Biochemist: The starting design is a nanobody against propanediol dehydratase from Enterococcus.

The target sequence is MELELNVRPVVLIYHDNRSSTEDIQFVLYGMEEEKIPYSLEQKNFSTATEAAYVAANTSSLNVGIGYVNNEVVLHYKNLAPETPYQSIQRVVTCPPLILKNFGGNAARLVKGVPFKSIDPMEVKA

The starting binder is QVQLQESGGGLVQAGGSLRLSCAVSGITVSDYHFYWYRQAPGKQRELVAIILSDGSTNYADSAKGRFTISRDNTKNTVYLQMDNLKPEDTAVYYCNAFIGDDSYWGQGTQVTVSS

Computed backbone of the complex, before any changes:
């Protein structure tokens, strides 16, 4: 009998108990706009990279997001644990459009299509 | 001081079983997440199994149905039970944990599966 979270086809998002999920609301909107389902779960990790790595290796869609210590990280199954696809530091003060593009990129990784920029110099609010 | 020490590797024929142990000191096993990795010669190290502090587990596709990660909190030890072993399981197996930004690894234990 398999009781694993990976039976659901979602992008899995782990956040720790010190991180408000309201801080990443625009990340969630980005995935919703791209029509890719996600599951938001509290699990404690020391770093966002570790959280994202475990999430990616648990998710049946092979994509994971971790939000820990004011950092959000996008990871993918079978990448080296220390080398995620993208990260944003200082999430609480990050412009909403940048967070939304980050969430869209999680969905785009599932779809296999090009990423949106998360560089503030390239993206106008 | 955190230390991880693997044991239980060896030579086994295909179809056989081994149980690897990771003896942990300096931290309490139930408070942390633990990982088994393996590395065959000339290949990148790959994740095999995860046990989270809450006891939940996950496995690489190559390990599902054949390998079981577990722990014994009274012995402060993490295990990897490997059944129905195949020659492609031949590798050095490593136990790993993260504490903050620091990654801790054992020295590895060699598993060799003959056909």
């Amino acid at each position: 009998m398999e009781l694993e979270l990976n039976v659901r086809p979602v992008v899995l998002i782990y956040h720790d108990n010190r991180s408000s999920t309201e801080d990443i609301q625009f990340v969630l909107y980005g995935m919703e706009e791209e029509k890719i389902p996600y599951s938001l779960e509290q699990k404690n990790f020391s770093t966002a990279t570790e959280a994202a790595y475990v999430a990616a290796n648990t998710s049946s869609l092979n994509v994971g997001i971790g939000y820990v210590n004011n950092e959000v990280v996008l990871h993918y199954k079978n990448l080296a644990p220390e080398t995620p696809y993208q990260s944003i530091q200082r999430v609480v003060t990050c412009p909403p459009l940048i967070l939304k593009n980050f969430g869209g990129n999680a969905a785009r990784l599932v779809k296999g299509v090009p990423f949106k920029s998360i560089d503030p110099m390239e993206v106008k609010a | 001081q955190v230390q991880l020490q693997e044991s239980g590797g060896g030579l086994v024929q295909a179809g056989g079983s081994l149980r690897l142990s990771c003896a942990v000191s300096g931290i309490t096993v139930s408070d942390y997440h633990f990982y088994w990795y393996r590395q065959a010669p000339g290949k990148q190290r790959e994740l095999v199994a995860i046990i989270l502090s809450d006891g939940s587990t996950n496995y690489a596709d190559s390990a599902k149905g054949r390998f079981t990660i577990s722990r014994d909190n009274t012995k402060n030890t993490v295990y990897l039970q490997m059944d129905n072993l195949k020659p492609e399981d031949t590798a050095v197996y490593y136990c790993n944990a993260f504490i903050g930004d620091d990654s801790y690894w054992g020295q590895g234990t060699q598993v060799t599966v003959s056909s």

How does it sit?

Structural biologist: All the structures and binding effects we discuss are computed, not measured. Numbering runs sequentially along each chain, without an antibody scheme.

The binder's Tyr35, Tyr37, Leu47 and Phe98 cover a helical patch of the target comprising Glu50, Tyr53, Val54 and Asn57. Nearby, binder His33 and Leu52 meet the target's Lys43 to Phe45 stretch. Binder Asp54 and Asp61 form salt bridges with target Lys43 and Lys77, respectively. Each candidate is compared with the baseline, the best design so far.

Biochemist: In CDR3, Phe98 rests against target Glu50. If the binder carried Phe98Tyr, would binding get stronger?

Structural biologist: Yes, it is predicted to. Tyrosine keeps that contact and adds a hydrogen bond to target Glu82, which probably explains the gain. This becomes the baseline.

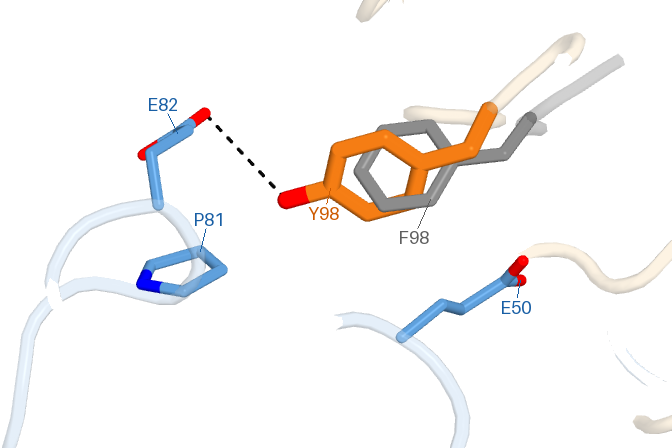
Phe98Tyr near target Glu50, Pro81 and Glu82, with the old side chain gray, the new one orange and target residues blue. Throughout, dashed lines are the polar contacts of just the one model drawn; the description keeps to bonds found in a majority of the models.

Biochemist: His33 in CDR1 hydrogen-bonds to the target's Asn44 backbone and touches its Phe45, while Asp102 in CDR3 has no steady contact. How would His33Asn with Asp102Lys change engagement?

Structural biologist: The pair weakens predicted engagement. Asn33 trades both histidine contacts for a hydrogen bond to target Glu50, and Lys102 finds no lasting partner. This candidate alone cannot separate their effects.

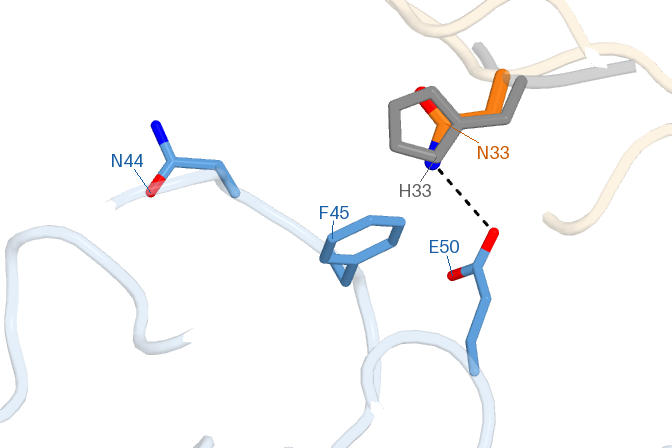
His33Asn with target Asn44, Phe45 and Glu50.

Biochemist: Leu52 in CDR2 lies against target Lys43, Phe45 and Val54. Does Leu52Phe favor or disfavor binding?

Structural biologist: It strongly disfavors predicted binding, and no reliable pose emerges. The larger, rigid ring may not fit among its present neighbors.

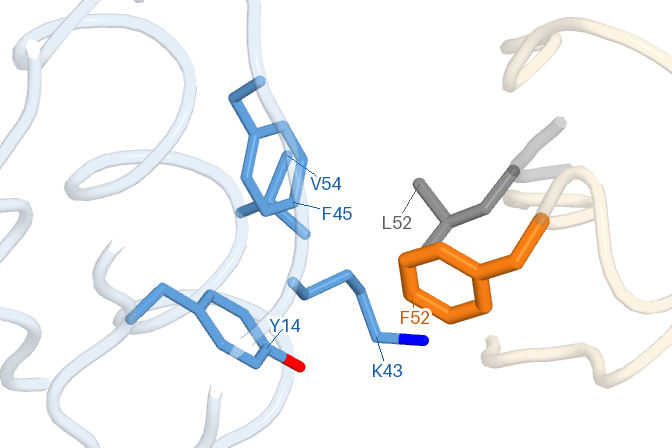
Leu52Phe with target Tyr14, Lys43, Phe45 and Val54.

Biochemist: Would His33Asn alone, replacing the partner of target Asn44 and Phe45, make binding stronger?

Structural biologist: No, it is expected to weaken. Asn33 touches target Phe45 and hydrogen-bonds to Glu50, but the bond to the Asn44 backbone is gone. The new bond apparently fails to repay that loss.

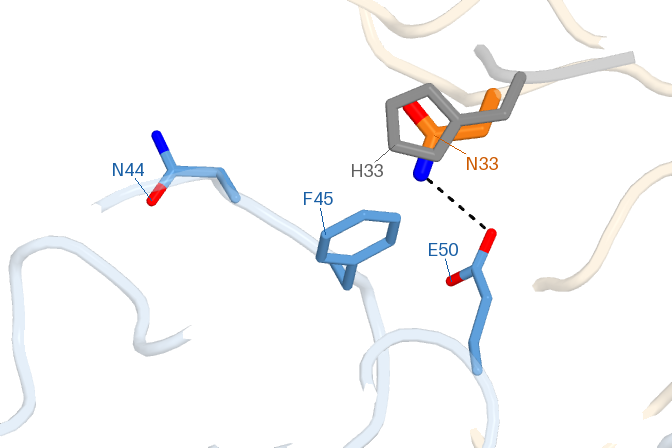
His33Asn with target Asn44, Phe45 and Glu50.

Biochemist: How would engagement change with His33Asn plus Tyr98Phe? The histidine meets target Asn44 and Phe45, the tyrosine Glu50 and Glu82.

Structural biologist: Modelled engagement weakens greatly, and the binder's placement becomes uncertain. The drop exceeds that of His33Asn alone, suggesting again that the Tyr98 hydroxyl helps here.

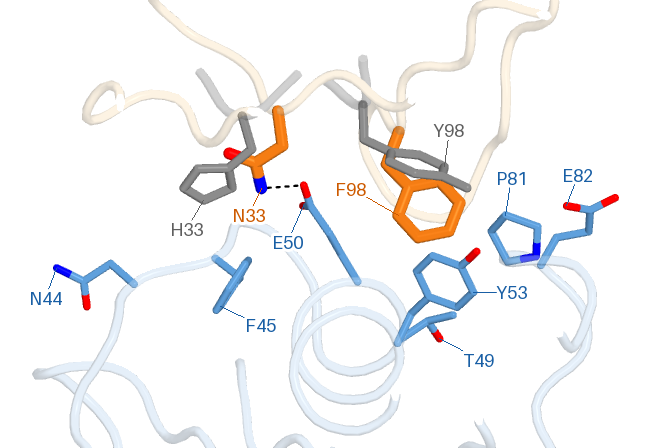
Tyr98Phe and His33Asn with target residues including Asn44, Phe45, Glu50 and Glu82.

Biochemist: Does Leu52Pro with Tyr98Thr favor binding? The leucine touches target Lys43, Phe45 and Val54, and the tyrosine Glu50 and Glu82.

Structural biologist: The prediction heavily disfavors it and offers no dependable pose. Proline could distort CDR2, and threonine lacks the ring's reach, but neither can be singled out.

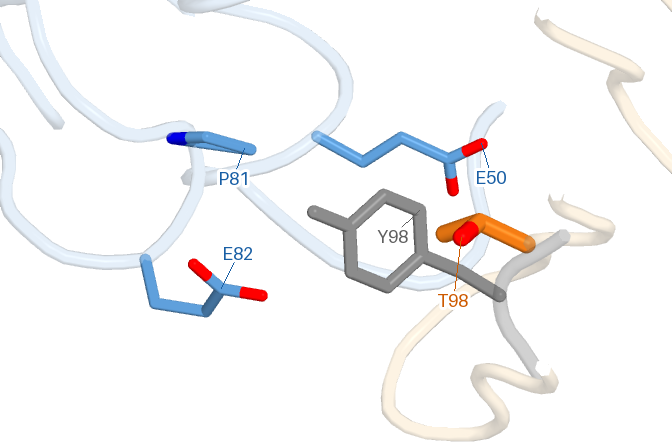
Tyr98Thr laid onto the earlier pose, with target Glu50, Pro81 and Glu82.

Biochemist: Tyr35 in CDR1 hydrogen-bonds to target Glu50 and leans on Tyr53 and Val54. Would Tyr35Gly strengthen binding?

Structural biologist: No, computed binding is far weaker, with no settled pose. Glycine removes both ring and hydroxyl, probably leaving a gap over the target's helix.

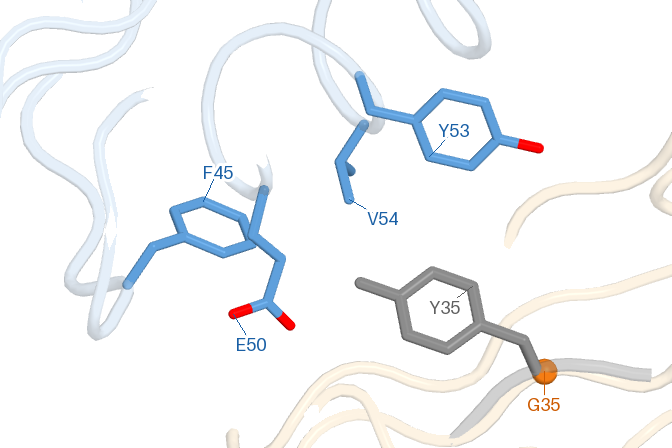
Tyr35Gly laid onto the earlier pose, with target Phe45, Glu50, Tyr53 and Val54.

Biochemist: Asp101 in CDR3 only grazes target Thr47. How would Asp101Glu change engagement?

Structural biologist: Predicted engagement stays about the same. Glutamate also just brushes that threonine, so a longer side chain of the same charge seems to add little. The baseline keeps aspartate.

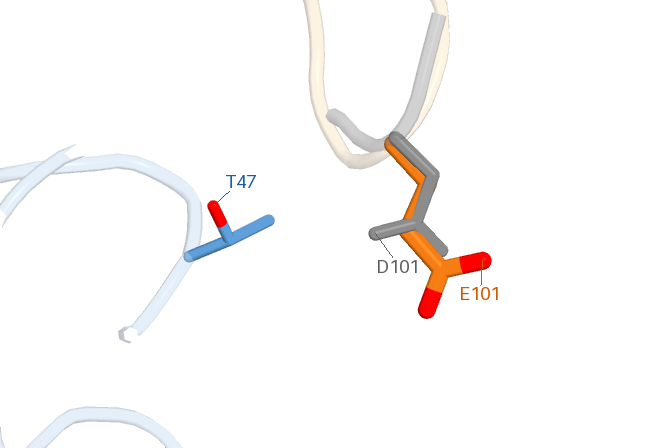
Asp101Glu with target Thr47.

Biochemist: Does Tyr35Leu with Ser56Trp favor or disfavor binding? Tyr35 meets target Glu50, Tyr53 and Val54, while Ser56 in CDR2 scarcely reaches target Lys43.

Structural biologist: It disfavors modelled binding, and the new contacts are uncertain. Leucine cannot supply the hydrogen bond to Glu50, and tryptophan might crowd Lys43. Either or both could be responsible.

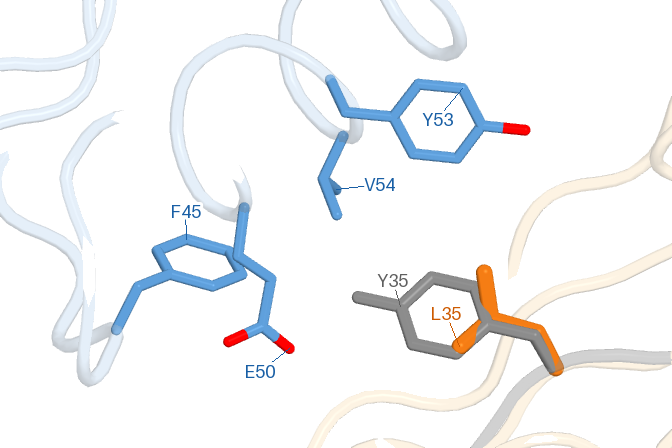
Tyr35Leu laid onto the earlier pose, with target Phe45, Glu50, Tyr53 and Val54.

Biochemist: Ser53 in CDR2 has no consistent target contact. With Ser53Thr, would binding get stronger?

Structural biologist: No, it is predicted to weaken sharply, leaving no trustworthy pose. The contacts don't explain this, though the branched side chain might disturb the loop's shape.

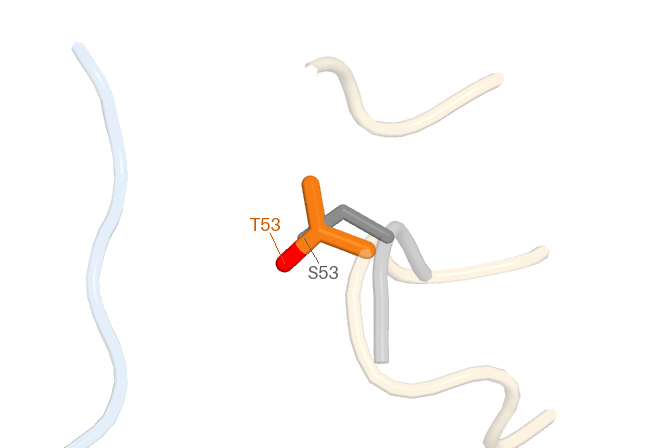
Ser53Thr, with no target residue close enough to draw.

Biochemist: How would His33Tyr change engagement, given the histidine's contacts with target Asn44 and Phe45?

Structural biologist: Computed engagement falls steeply, and the binder cannot be placed reliably. Tyrosine may be too long to fit there and preserve the backbone hydrogen bond. The baseline still carries only Phe98Tyr.

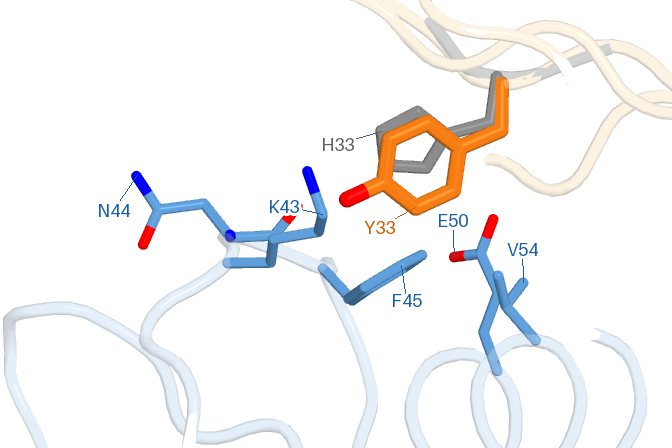
His33Tyr laid onto the earlier pose, with target Lys43, Asn44, Phe45, Glu50 and Val54.

Biochemist: Does His33Asn with Leu52Phe favor or disfavor binding? Both old residues touch target Phe45, with the histidine also reaching Asn44 and the leucine Lys43 and Val54.

Structural biologist: It strongly favors predicted binding, although each substitution alone hurts. Both join the baseline. The pose shifts, and Asn33 now hydrogen-bonds to both the target's Asn44 backbone and Glu50, while Phe52 lies against target Lys43 and Phe45.

Elsewhere, binder Gln44 and Ser56 gain hydrogen bonds to target Asn78 and Lys43, respectively, and binder Tyr37 trades its hydrogen bond to target Tyr53 for packing against Asn57. Binder Asp54 loses its salt bridge, and binder Asn58 its hydrogen bond to target Thr58. Plausibly the smaller asparagine makes room for the ring, and the ring encourages a pose in which asparagine reaches both partners.

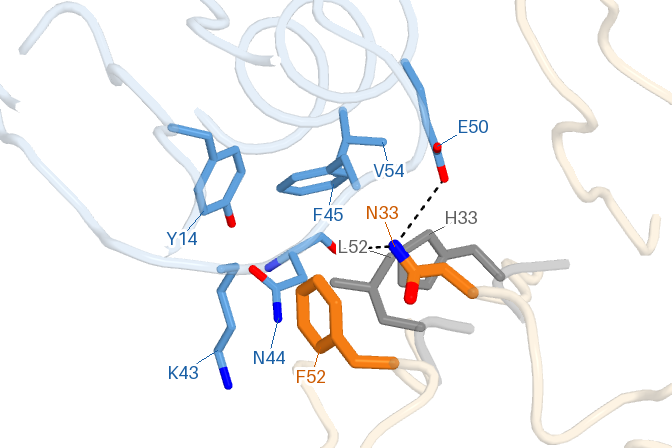
Leu52Phe and His33Asn with target residues including Lys43, Asn44, Phe45 and Glu50.

Biochemist: With Phe52 against target Lys43 and Phe45, would Phe52Tyr make binding stronger?

Structural biologist: No, it is expected to weaken, although tyrosine keeps both contacts. In CDR3, Tyr98 gains contacts with target Tyr53 and Pro81, and Gly100 with target Thr47. Meanwhile binder Asp101 loses its packing against Thr47, and binder Ser103 its hydrogen bond to target Glu82. These mixed changes give no clear explanation, but the added hydroxyl shows no hydrogen bond to the target and may be costly to bury.

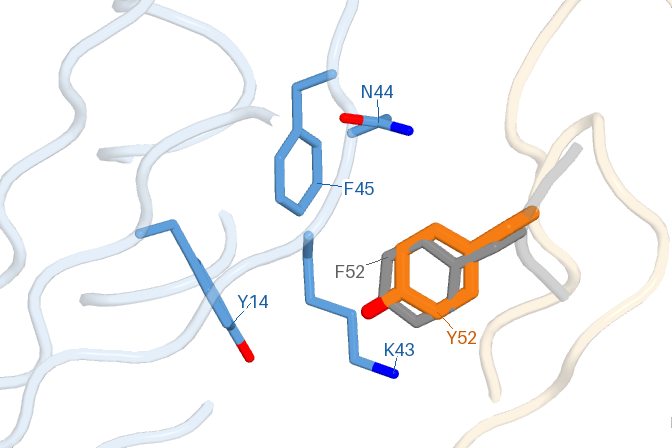
Phe52Tyr with target Tyr14, Lys43, Asn44 and Phe45.

Biochemist: In this baseline, Tyr98 rests on target Glu50 and Pro81. How would Tyr98Trp change engagement?

Structural biologist: It strengthens predicted engagement and is carried forward. Tryptophan keeps those contacts and adds target Thr49 and Tyr53, while the binder's Gly100 backbone gains a hydrogen bond to target Thr47. The broader ring probably fills the space between the helix and the Pro81 loop more completely.

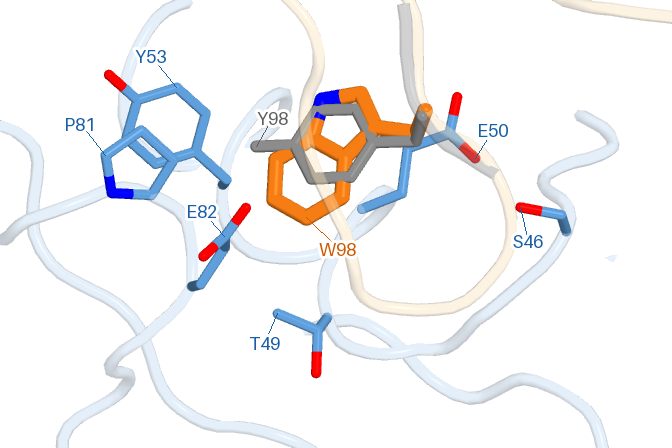
Tyr98Trp with target residues including Thr49, Glu50, Tyr53 and Pro81.

Biochemist: Trp98 spans target Thr49, Glu50, Tyr53 and Pro81. Does Trp98Leu favor or disfavor binding?

Structural biologist: It greatly disfavors computed binding, with no convincing pose. Leucine is hydrophobic too, but presumably lacks the wide, flat surface needed to span that site.

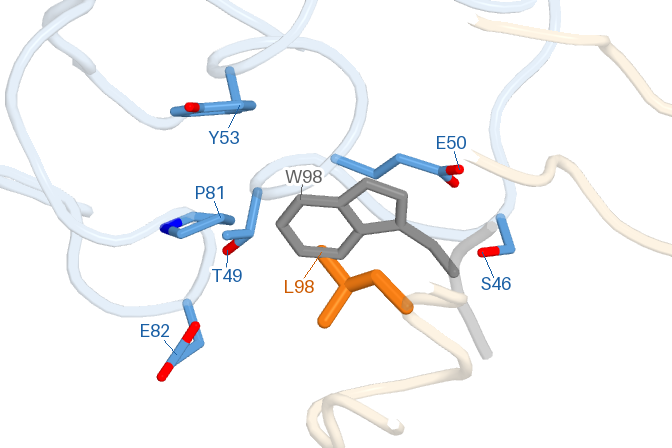
Trp98Leu with target residues including Thr49, Glu50, Tyr53 and Pro81.

Biochemist: Would Phe52Leu, replacing the ring against target Lys43 and Phe45, strengthen binding?

Structural biologist: No, predicted binding becomes much weaker. The pose shifts, leaving Leu52 against target Leu3 and Phe45. Some starting contacts return: binder Tyr37, Asp54 and Asn58 pair with target Tyr53, Lys43 and the Asn57 backbone, respectively. However, binder Asn33 loses the target's Asn44 backbone, binder Tyr37 leaves Asn57, and binder Gln44 loses target Asn78. This supports the idea that Asn33 and Phe52 depend on each other.

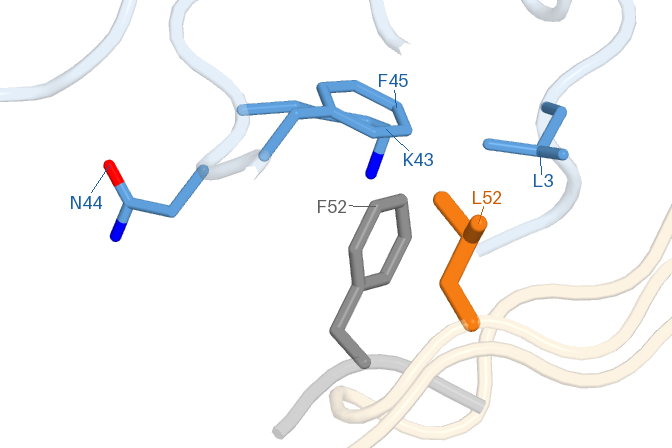
Phe52Leu with target Leu3, Lys43, Asn44 and Phe45.

Biochemist: Which design comes out best overall?

Structural biologist: The one carrying His33Asn, Leu52Phe and Phe98Trp relative to the start. Its predicted binding is far better than the starting design's, and its interface is modelled with confidence.

Its sequence is QVQLQESGGGLVQAGGSLRLSCAVSGITVSDYNFYWYRQAPGKQRELVAIIFSDGSTNYADSAKGRFTISRDNTKNTVYLQMDNLKPEDTAVYYCNAWIGDDSYWGQGTQVTVSS

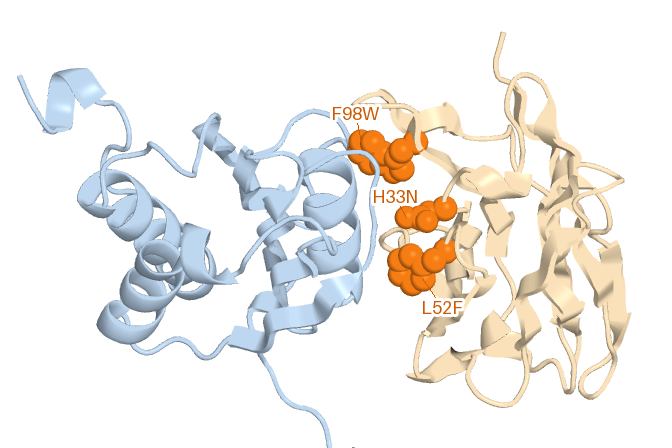
The whole final complex, with the target pale blue, the binder pale orange and side chains that differ from the start as orange spheres.

Biochemist: What does this target want from a binder?

Structural biologist: The predictions favor a broad aromatic side chain at binder position 98, with tryptophan the best of those tried, bridging the target's helix and Pro81. They favor asparagine at 33 and phenylalanine at 52 as a pair: a small amide bonding to the target's Asn44 backbone and Glu50, and a nonpolar ring against its Lys43 and Phe45. They also favor keeping binder Tyr35, which offers Glu50 another hydrogen bond and covers target Val54.

Around that core, the modelled framework contributes Tyr37, Arg45 and Leu47 along the helix, while binder Gly100, Asp101 and Ser103 hydrogen-bond to target loops. Of these, only Asp101 is varied, and glutamate does about as well.

The predictions argue against leucine at 98, glycine at 35, tyrosine at 33 or 52, and threonine at 53, even though the serine there has no steady target contact. They also argue against separating Asn33 from Phe52, since each appears to help only when the other is present.